Scientist: The target is the fungal protein YALI0F18403p, and the binder is a helical miniprotein of 87 residues.

Target sequence: MKIKIKTLIGKEIEMDVEPEDQISVLKEKIEELEGIPPAQQRLVFTGKQLQDEKTIAENKIEAGASLHLVLALRGGN

Starting binder: SMEIRRNVEKLISLLNQIAEKIPEARDFARELREKVREGDREALIELLKREWYRFIDIMLAEEDKEIQAKIEEIIDVIGKLIKLLLQ

The predicted pose of the binder on its target:
């Protein structure tokens, strides 16, 4: 199923995920596309930060969902 | 630049809607107007980046779902403005 990741620069990245994928797998897919290490990624959905060990399905993420990608403060001045 | 101005006006409107409950929104709206008047594109981008991170944290802490949804809308407009300014 397809989801969207919204970044700080307003970019929307579309990617394919499976309901059984853990959030950690999603962070690895984002690293492949954007070069950002998973340890520096915070994923936010419906006002909640997602936990790495939970799955797409457990977070009730459905096709067409939009997530925010928030980078750890180490990159911010 | 008409699209940038339209989204700045939208952002200010959203911020004013929550300013009584979220003082950070009033402060952001004031700084946003100042940076737009000054015309410093880089300073405006830096303000928008700072506030994007700040409002993410405010959204995560907010328990009122109507206010939280408004903050998410604000975050999305900030992101759109950053994208437009970087083109």
């Amino acid at each position: 199923m397809k989801i969207k990741i919204k970044t700080l620069i307003g970019k929307e990245i579309e990617m394919d995920v499976e309901p059984e994928d853990q959030i950690s797998v999603l962070k690895e897919k984002i690293e492949e596309l954007e070069g950002i290490p998973p340890a520096q990624q915070r994923l936010v959905f419906t006002g909640k930060q997602l936990q790495d060990e939970k799955t797409i399905a457990e977070n009730k993420i459905e096709a067409g969902a939009s997530l925010h990608l928030v980078l750890a403060l180490r990159g911010g001045n | 630049s008409m699209e940038i101005r339209r989204n700045v006006e939208k952002l200010i409107s959203l911020l004013n809607q929550i300013a009584e409950k979220i003082p950070e929104a009033r402060d952001f709206a004031r700084e946003l107007r100042e940076k737009v008047r000054e015309g410093d594109r880089e300073a405006l981008i830096e303000l928008l980046k700072r506030e994007w991170y700040r409002f993410i944290d405010i959204m995560l802490a907010e328990e009122d779902k109507e206010i939280q949804a408004k903050i998410e809308e604000i975050i999305d407009v900030i992101g759109k403005l950053i994208k437009l300014l970087l083109q």

Where do they meet?

Colleague: The site is a strand face carrying target K6, R42, V44, H68 and V70, bordered by loops holding L8, I9 and G47. The binder lays helices 3 and 4 across it. All structures and effects on binding here are computed, so they are plausible guesses rather than measurements.

Scientist: The first candidate is K49F+K83Y. Binder K49 on helix 3 rests against target L8, while K83 on helix 4 grazes target I9 and G10. How does its predicted affinity compare with the start?

Colleague: It is expected to fall short, so the starting design remains the current lead. No reliable bound arrangement emerges, leaving no contacts to explain the loss, and neither swap can be blamed alone.

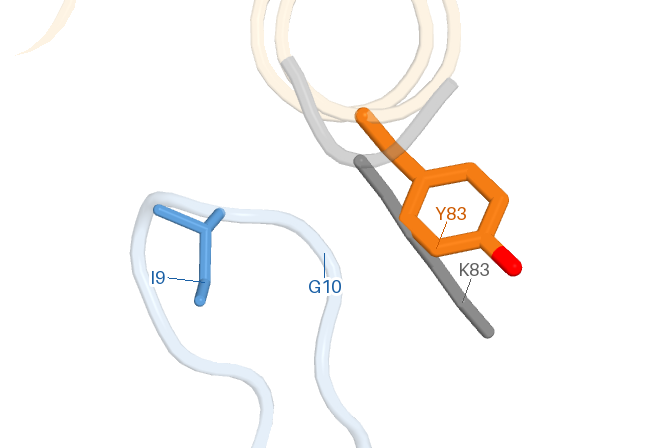
Binder K83Y beside target I9 and G10, with the old side chain gray, the new one orange and target residues blue. Dashes in these pictures mark polar contacts in a single prediction; some don't hold up in repeat predictions, and the text doesn't count them.

Scientist: Binder E72 on helix 4 lies against target H68. Would E72K hurt the modelled binding?

Colleague: Yes, it's predicted to hurt badly, and the swap is dropped. The binder's placement becomes uncertain. Reversing the charge may be unfavorable near target H68 and the positive K6.

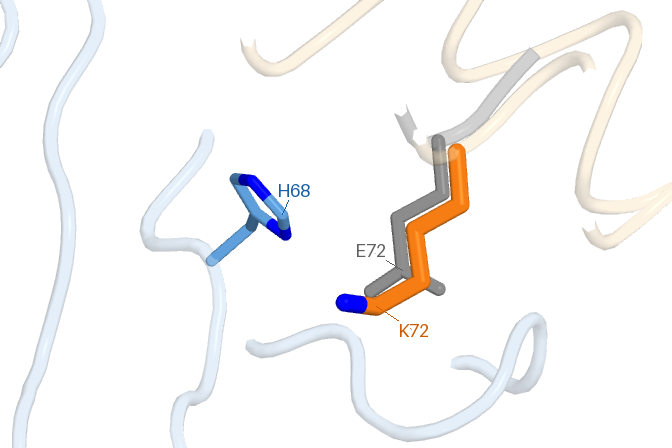
Binder E72K beside target H68.

Scientist: Binder I75, also on helix 4, only brushes target H68. Is I75N a good idea or a bad one?

Colleague: A bad one, as predicted binding drops, so I75 stays. There is no dependable pose to inspect, but a polar asparagine may disturb the hydrophobic packing that supports the helix.

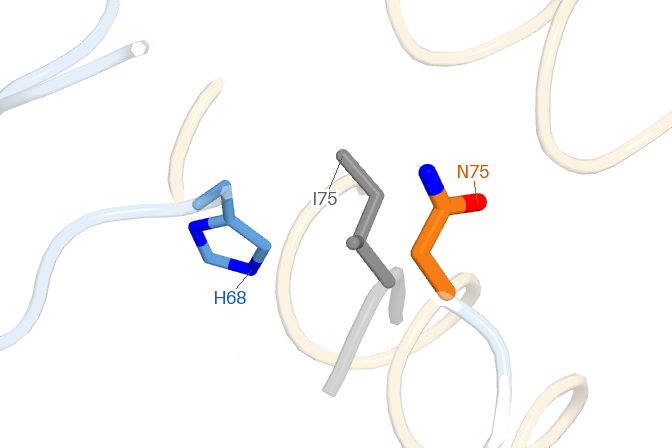
Binder I75N beside target H68.

Scientist: Binder I56 on helix 3 sits against target H68 and V70. Briefly, I56Y and binding?

Colleague: It's predicted to impair it greatly, and I56 stays. The complex has no clear arrangement. Tyrosine may be too bulky where the helix lies close to the target's strands.

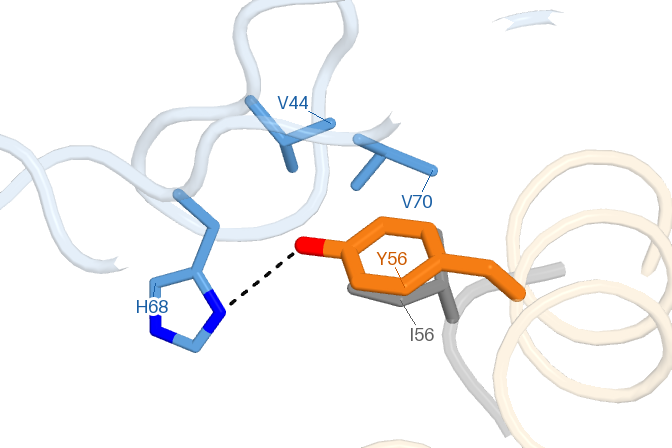
Binder I56Y with target V44, H68 and V70.

Scientist: On helix 3, binder W52 covers target L8 and V70, and binder M59 meets target G47. Is W52T+M59S an improvement over the current lead?

Colleague: No, it's a large predicted step backward and is set aside. The binder cannot be placed with confidence. Both swaps trade a large nonpolar side chain for a small polar one, probably costing hydrophobic contact, though their shares can't be separated here.

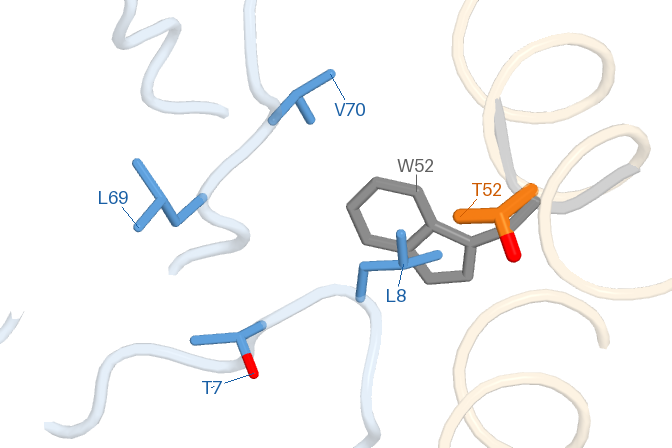
Binder W52T, laid onto the earlier design's pose, with target T7, L8, L69 and V70.

Scientist: Binder G79 on helix 4 skims target L8, I9 and G10. How does G79T compare with the current lead?

Colleague: Its predicted affinity is far higher, and it becomes the current lead. T79 lightly touches the same residues plus target T7. Binder E72 switches from packing against target H68 to hydrogen bonding with it, while binder D76 loses its hydrogen bond there. These modest changes don't fully explain the gain. A small side chain may fill space beside the loop and steady the helix better than glycine.

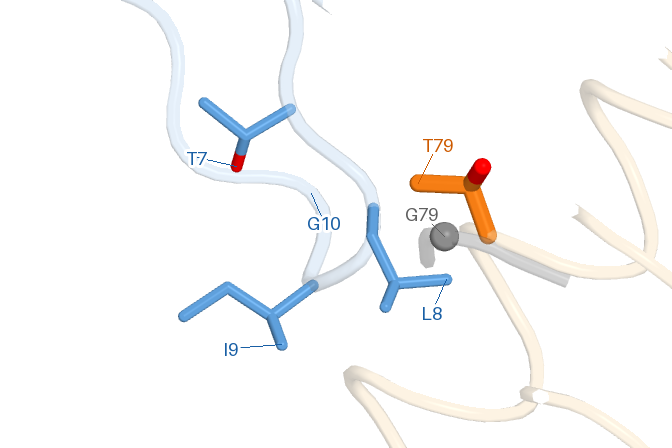
Binder G79T with target T7, L8, I9 and G10.

Scientist: Back to binder W52, over target L8 and V70. Would W52M alone hurt?

Colleague: Yes, it's predicted to hurt severely, so the tryptophan stays. No trustworthy pose results. Methionine is hydrophobic too, which suggests that this patch needs the breadth and rigidity of the tryptophan ring.

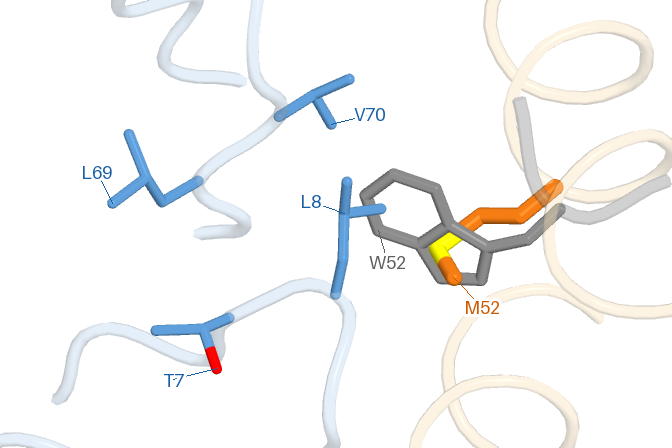
Binder W52M with target T7, L8, L69 and V70.

Scientist: Binder I58 on helix 3 has no consistent contact with the target. I58L, good idea or bad?

Colleague: Neither, really. Predicted binding holds steady, and the swap isn't kept. L58 also stays off the target, which probably explains the tolerance. Binder I56 picks up packing against target H68, a contact that comes and goes between designs, and binder Y53 loses its packing against target L8.

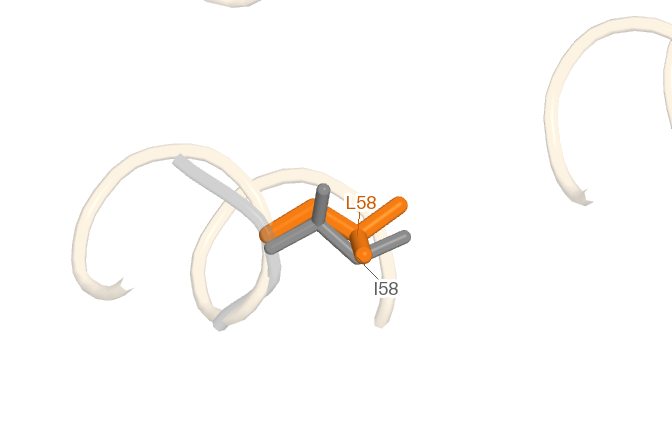
Binder I58L, with no target residue close enough to be drawn.

Scientist: Binder I82 on helix 4 nestles against target L8 and I9. In short, what does I82V do?

Colleague: It impairs predicted binding, so I82 stays. V82 still meets I9 but no longer packs against L8. Valine is one carbon smaller and apparently can't span both.

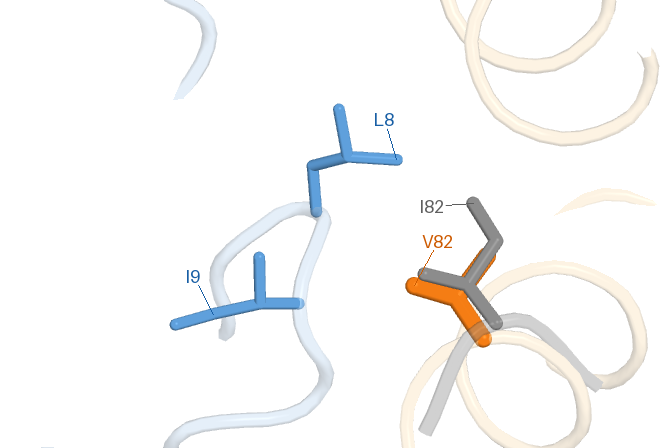
Binder I82V with target L8 and I9.

Scientist: Binder K49 leans on target L8. Is K49M an improvement?

Colleague: No, it's predicted to be on par, and the current lead keeps lysine. M49 leans on L8 as well. The contact likely relies on a long, flexible chain, which both residues offer, more than on charge.

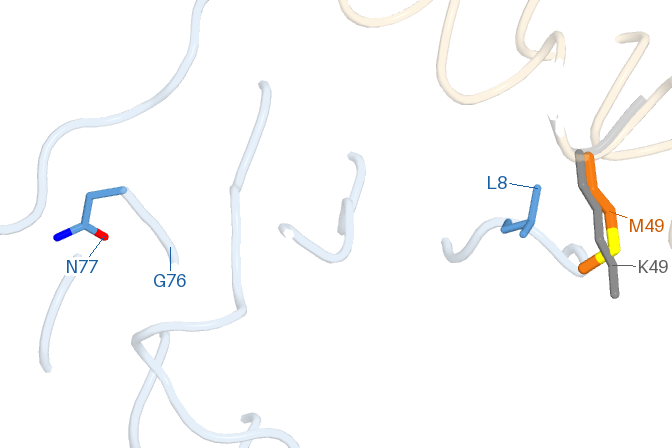
Binder K49M with target L8, G76 and N77.

Scientist: In the current lead, L60 on helix 3 contacts target V44, K48 and Q49. How does L60I compare?

Colleague: It's predicted to outperform the current lead and is carried forward alongside G79T. I60 packs only against V44, and binder I56 regains target H68. Isoleucine's branching may fit the hydrophobic face better, but the contacts don't settle it, since I58L brings the same I56 contact without a benefit.

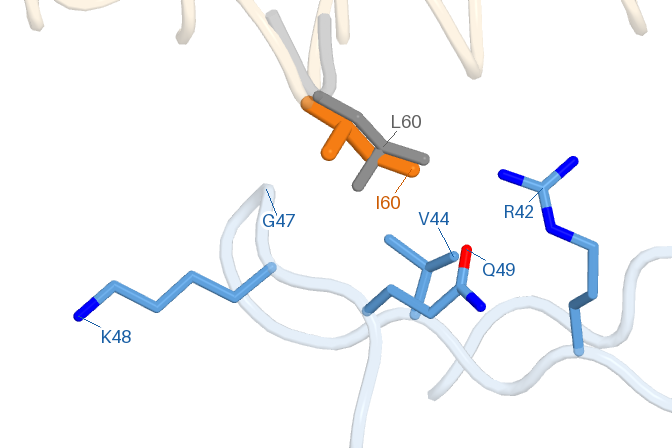
Binder L60I with target R42, V44, G47, K48 and Q49.

Scientist: Binder T79 lightly touches the target from T7 to G10. Would T79L hurt?

Colleague: Yes, it's expected to weaken binding, and it is dropped. L79 does press against target L8, but binder I82 loses its packing against target L8 and I9, and binder L86 loses I9. The larger side chain seems to hold the loop away from the end of helix 4.

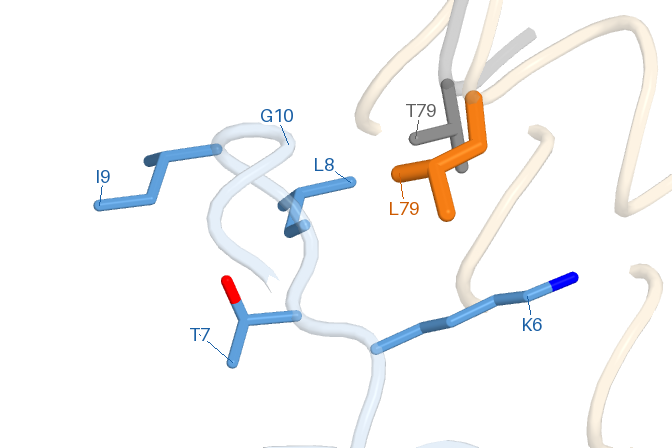
Binder T79L with target K6, T7, L8, I9 and G10.

Scientist: Binder F55 on helix 3 makes no lasting target contact. Is F55H a good or a bad idea?

Colleague: Neither. Computed binding is about the same, and F55 stays. H55 doesn't engage the target either, so presumably either ring can sit there without disturbing the interface.

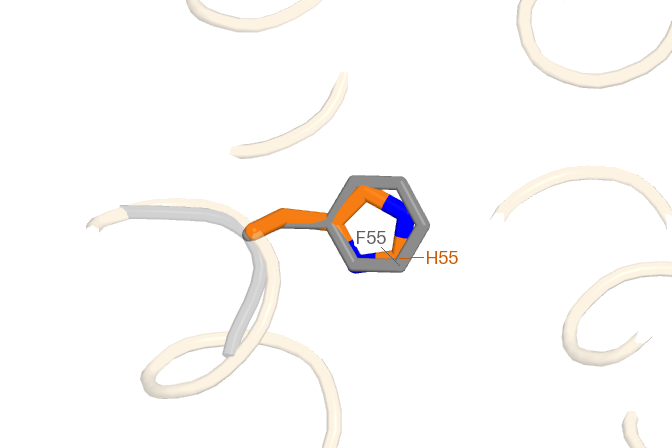
Binder F55H, with no target residue near enough to show.

Scientist: Binder L86, at the end of helix 4, rests on target I9. Briefly, L86E and binding?

Colleague: It sharply impairs predicted binding, so L86 stays. E86 hardly reaches I9, and a hydrogen bond from binder Q68 to the backbone of target G47 also goes. A charged carboxylate is probably a poor partner for the nonpolar I9.

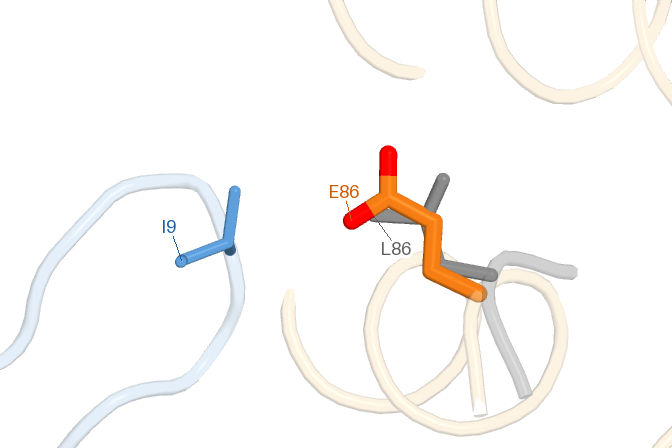
Binder L86E beside target I9.

Scientist: On helix 4, binder E73 has no stable target contact, while T79 grazes target T7 through G10. Is E73K+T79S an improvement?

Colleague: Yes, a predicted improvement, and both swaps join the current lead. S79 hydrogen bonds to the backbone of target T7 and L8, while K73 stays off the target. At target H68, binder D76 regains its hydrogen bond and binder E72 returns from hydrogen bonding to packing. Binder Q68 loses its bond to target G47. Without threonine's methyl group, serine may bring its hydroxyl closer to the loop, but neither swap appears alone, so the credit can't be assigned.

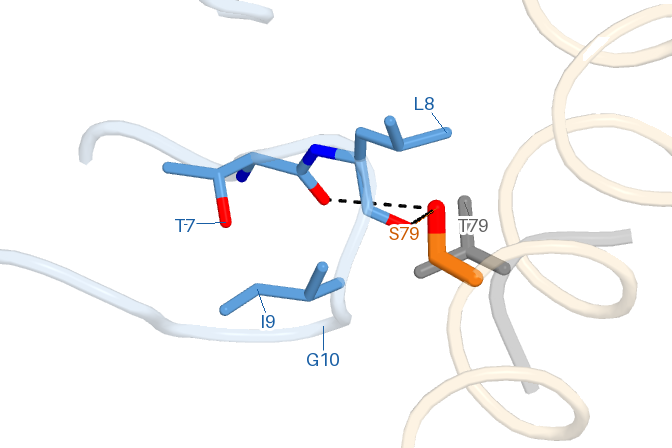
Binder T79S with target T7, L8, I9 and G10.

Scientist: Binder Q68 on helix 4 now just brushes target T46 and G47. How does Q68Y compare with the current lead?

Colleague: Its predicted affinity falls far short, and it isn't kept. Y68 packs against T46 and G47 and hydrogen bonds to the G47 backbone, yet binder M59 loses its packing against target G47, as binder E72 does against target H68. The ring may win its contacts by displacing its neighbors.

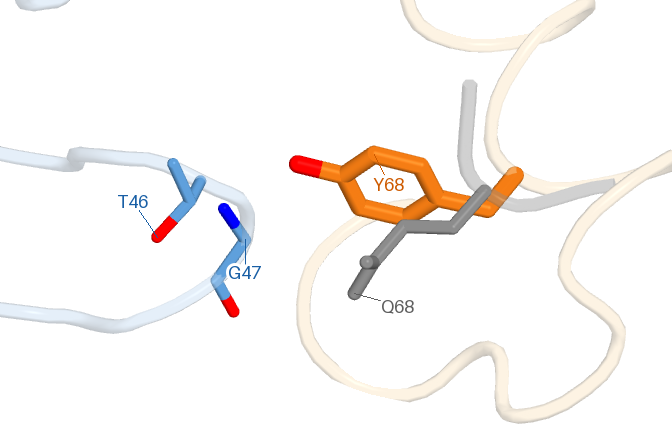
Binder Q68Y with target T46 and G47.

Scientist: Which design comes out best overall?

Colleague: The one carrying L60I+E73K+G79S relative to the start. It is predicted to bind far better than the starting design, and its interface is modelled with confidence.

Final binder: SMEIRRNVEKLISLLNQIAEKIPEARDFARELREKVREGDREALIELLKREWYRFIDIMIAEEDKEIQAKIEKIIDVISKLIKLLLQ

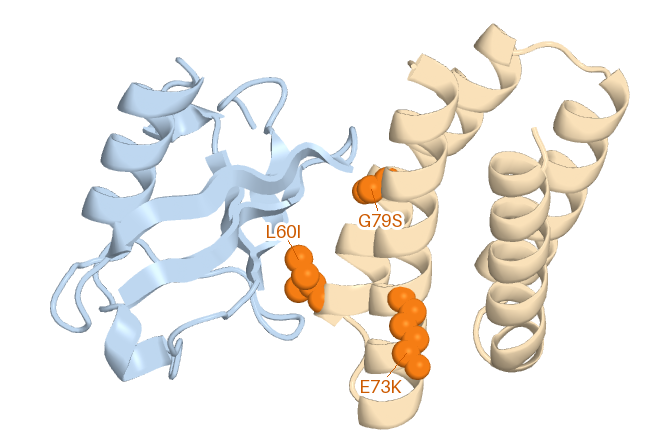
The whole final complex, with the target pale blue, the binder pale orange and side chains that differ from the start as orange spheres.

Scientist: So what does this target want from a binder?

Colleague: The predictions favor closely fitted hydrophobic side chains. On binder helix 3, aromatic W52 and Y53 cover target L8 and V70, I56 meets target H68 and V70, I60 meets target V44, and M59 lies on target G47. Lysine or methionine serves at binder position 49. On helix 4, I82 and L86 enclose the target's L8 and I9 loop, with K83 against target G10.

Beside that loop, they favor a small hydroxyl side chain at binder position 79 over glycine or leucine. Acidic residues complete the modelled interface, with binder E72 against target H68 and salt bridges from binder D57 and D76 to target R42 and K6, respectively, although no swap tests those bridges or Y53.

They argue against shrinking binder W52 or I82, making I75 polar, putting lysine at 72 or glutamate at 86, and adding bulk at 56, 68 or 79, where a larger side chain may cost its neighbors more than it gains for itself.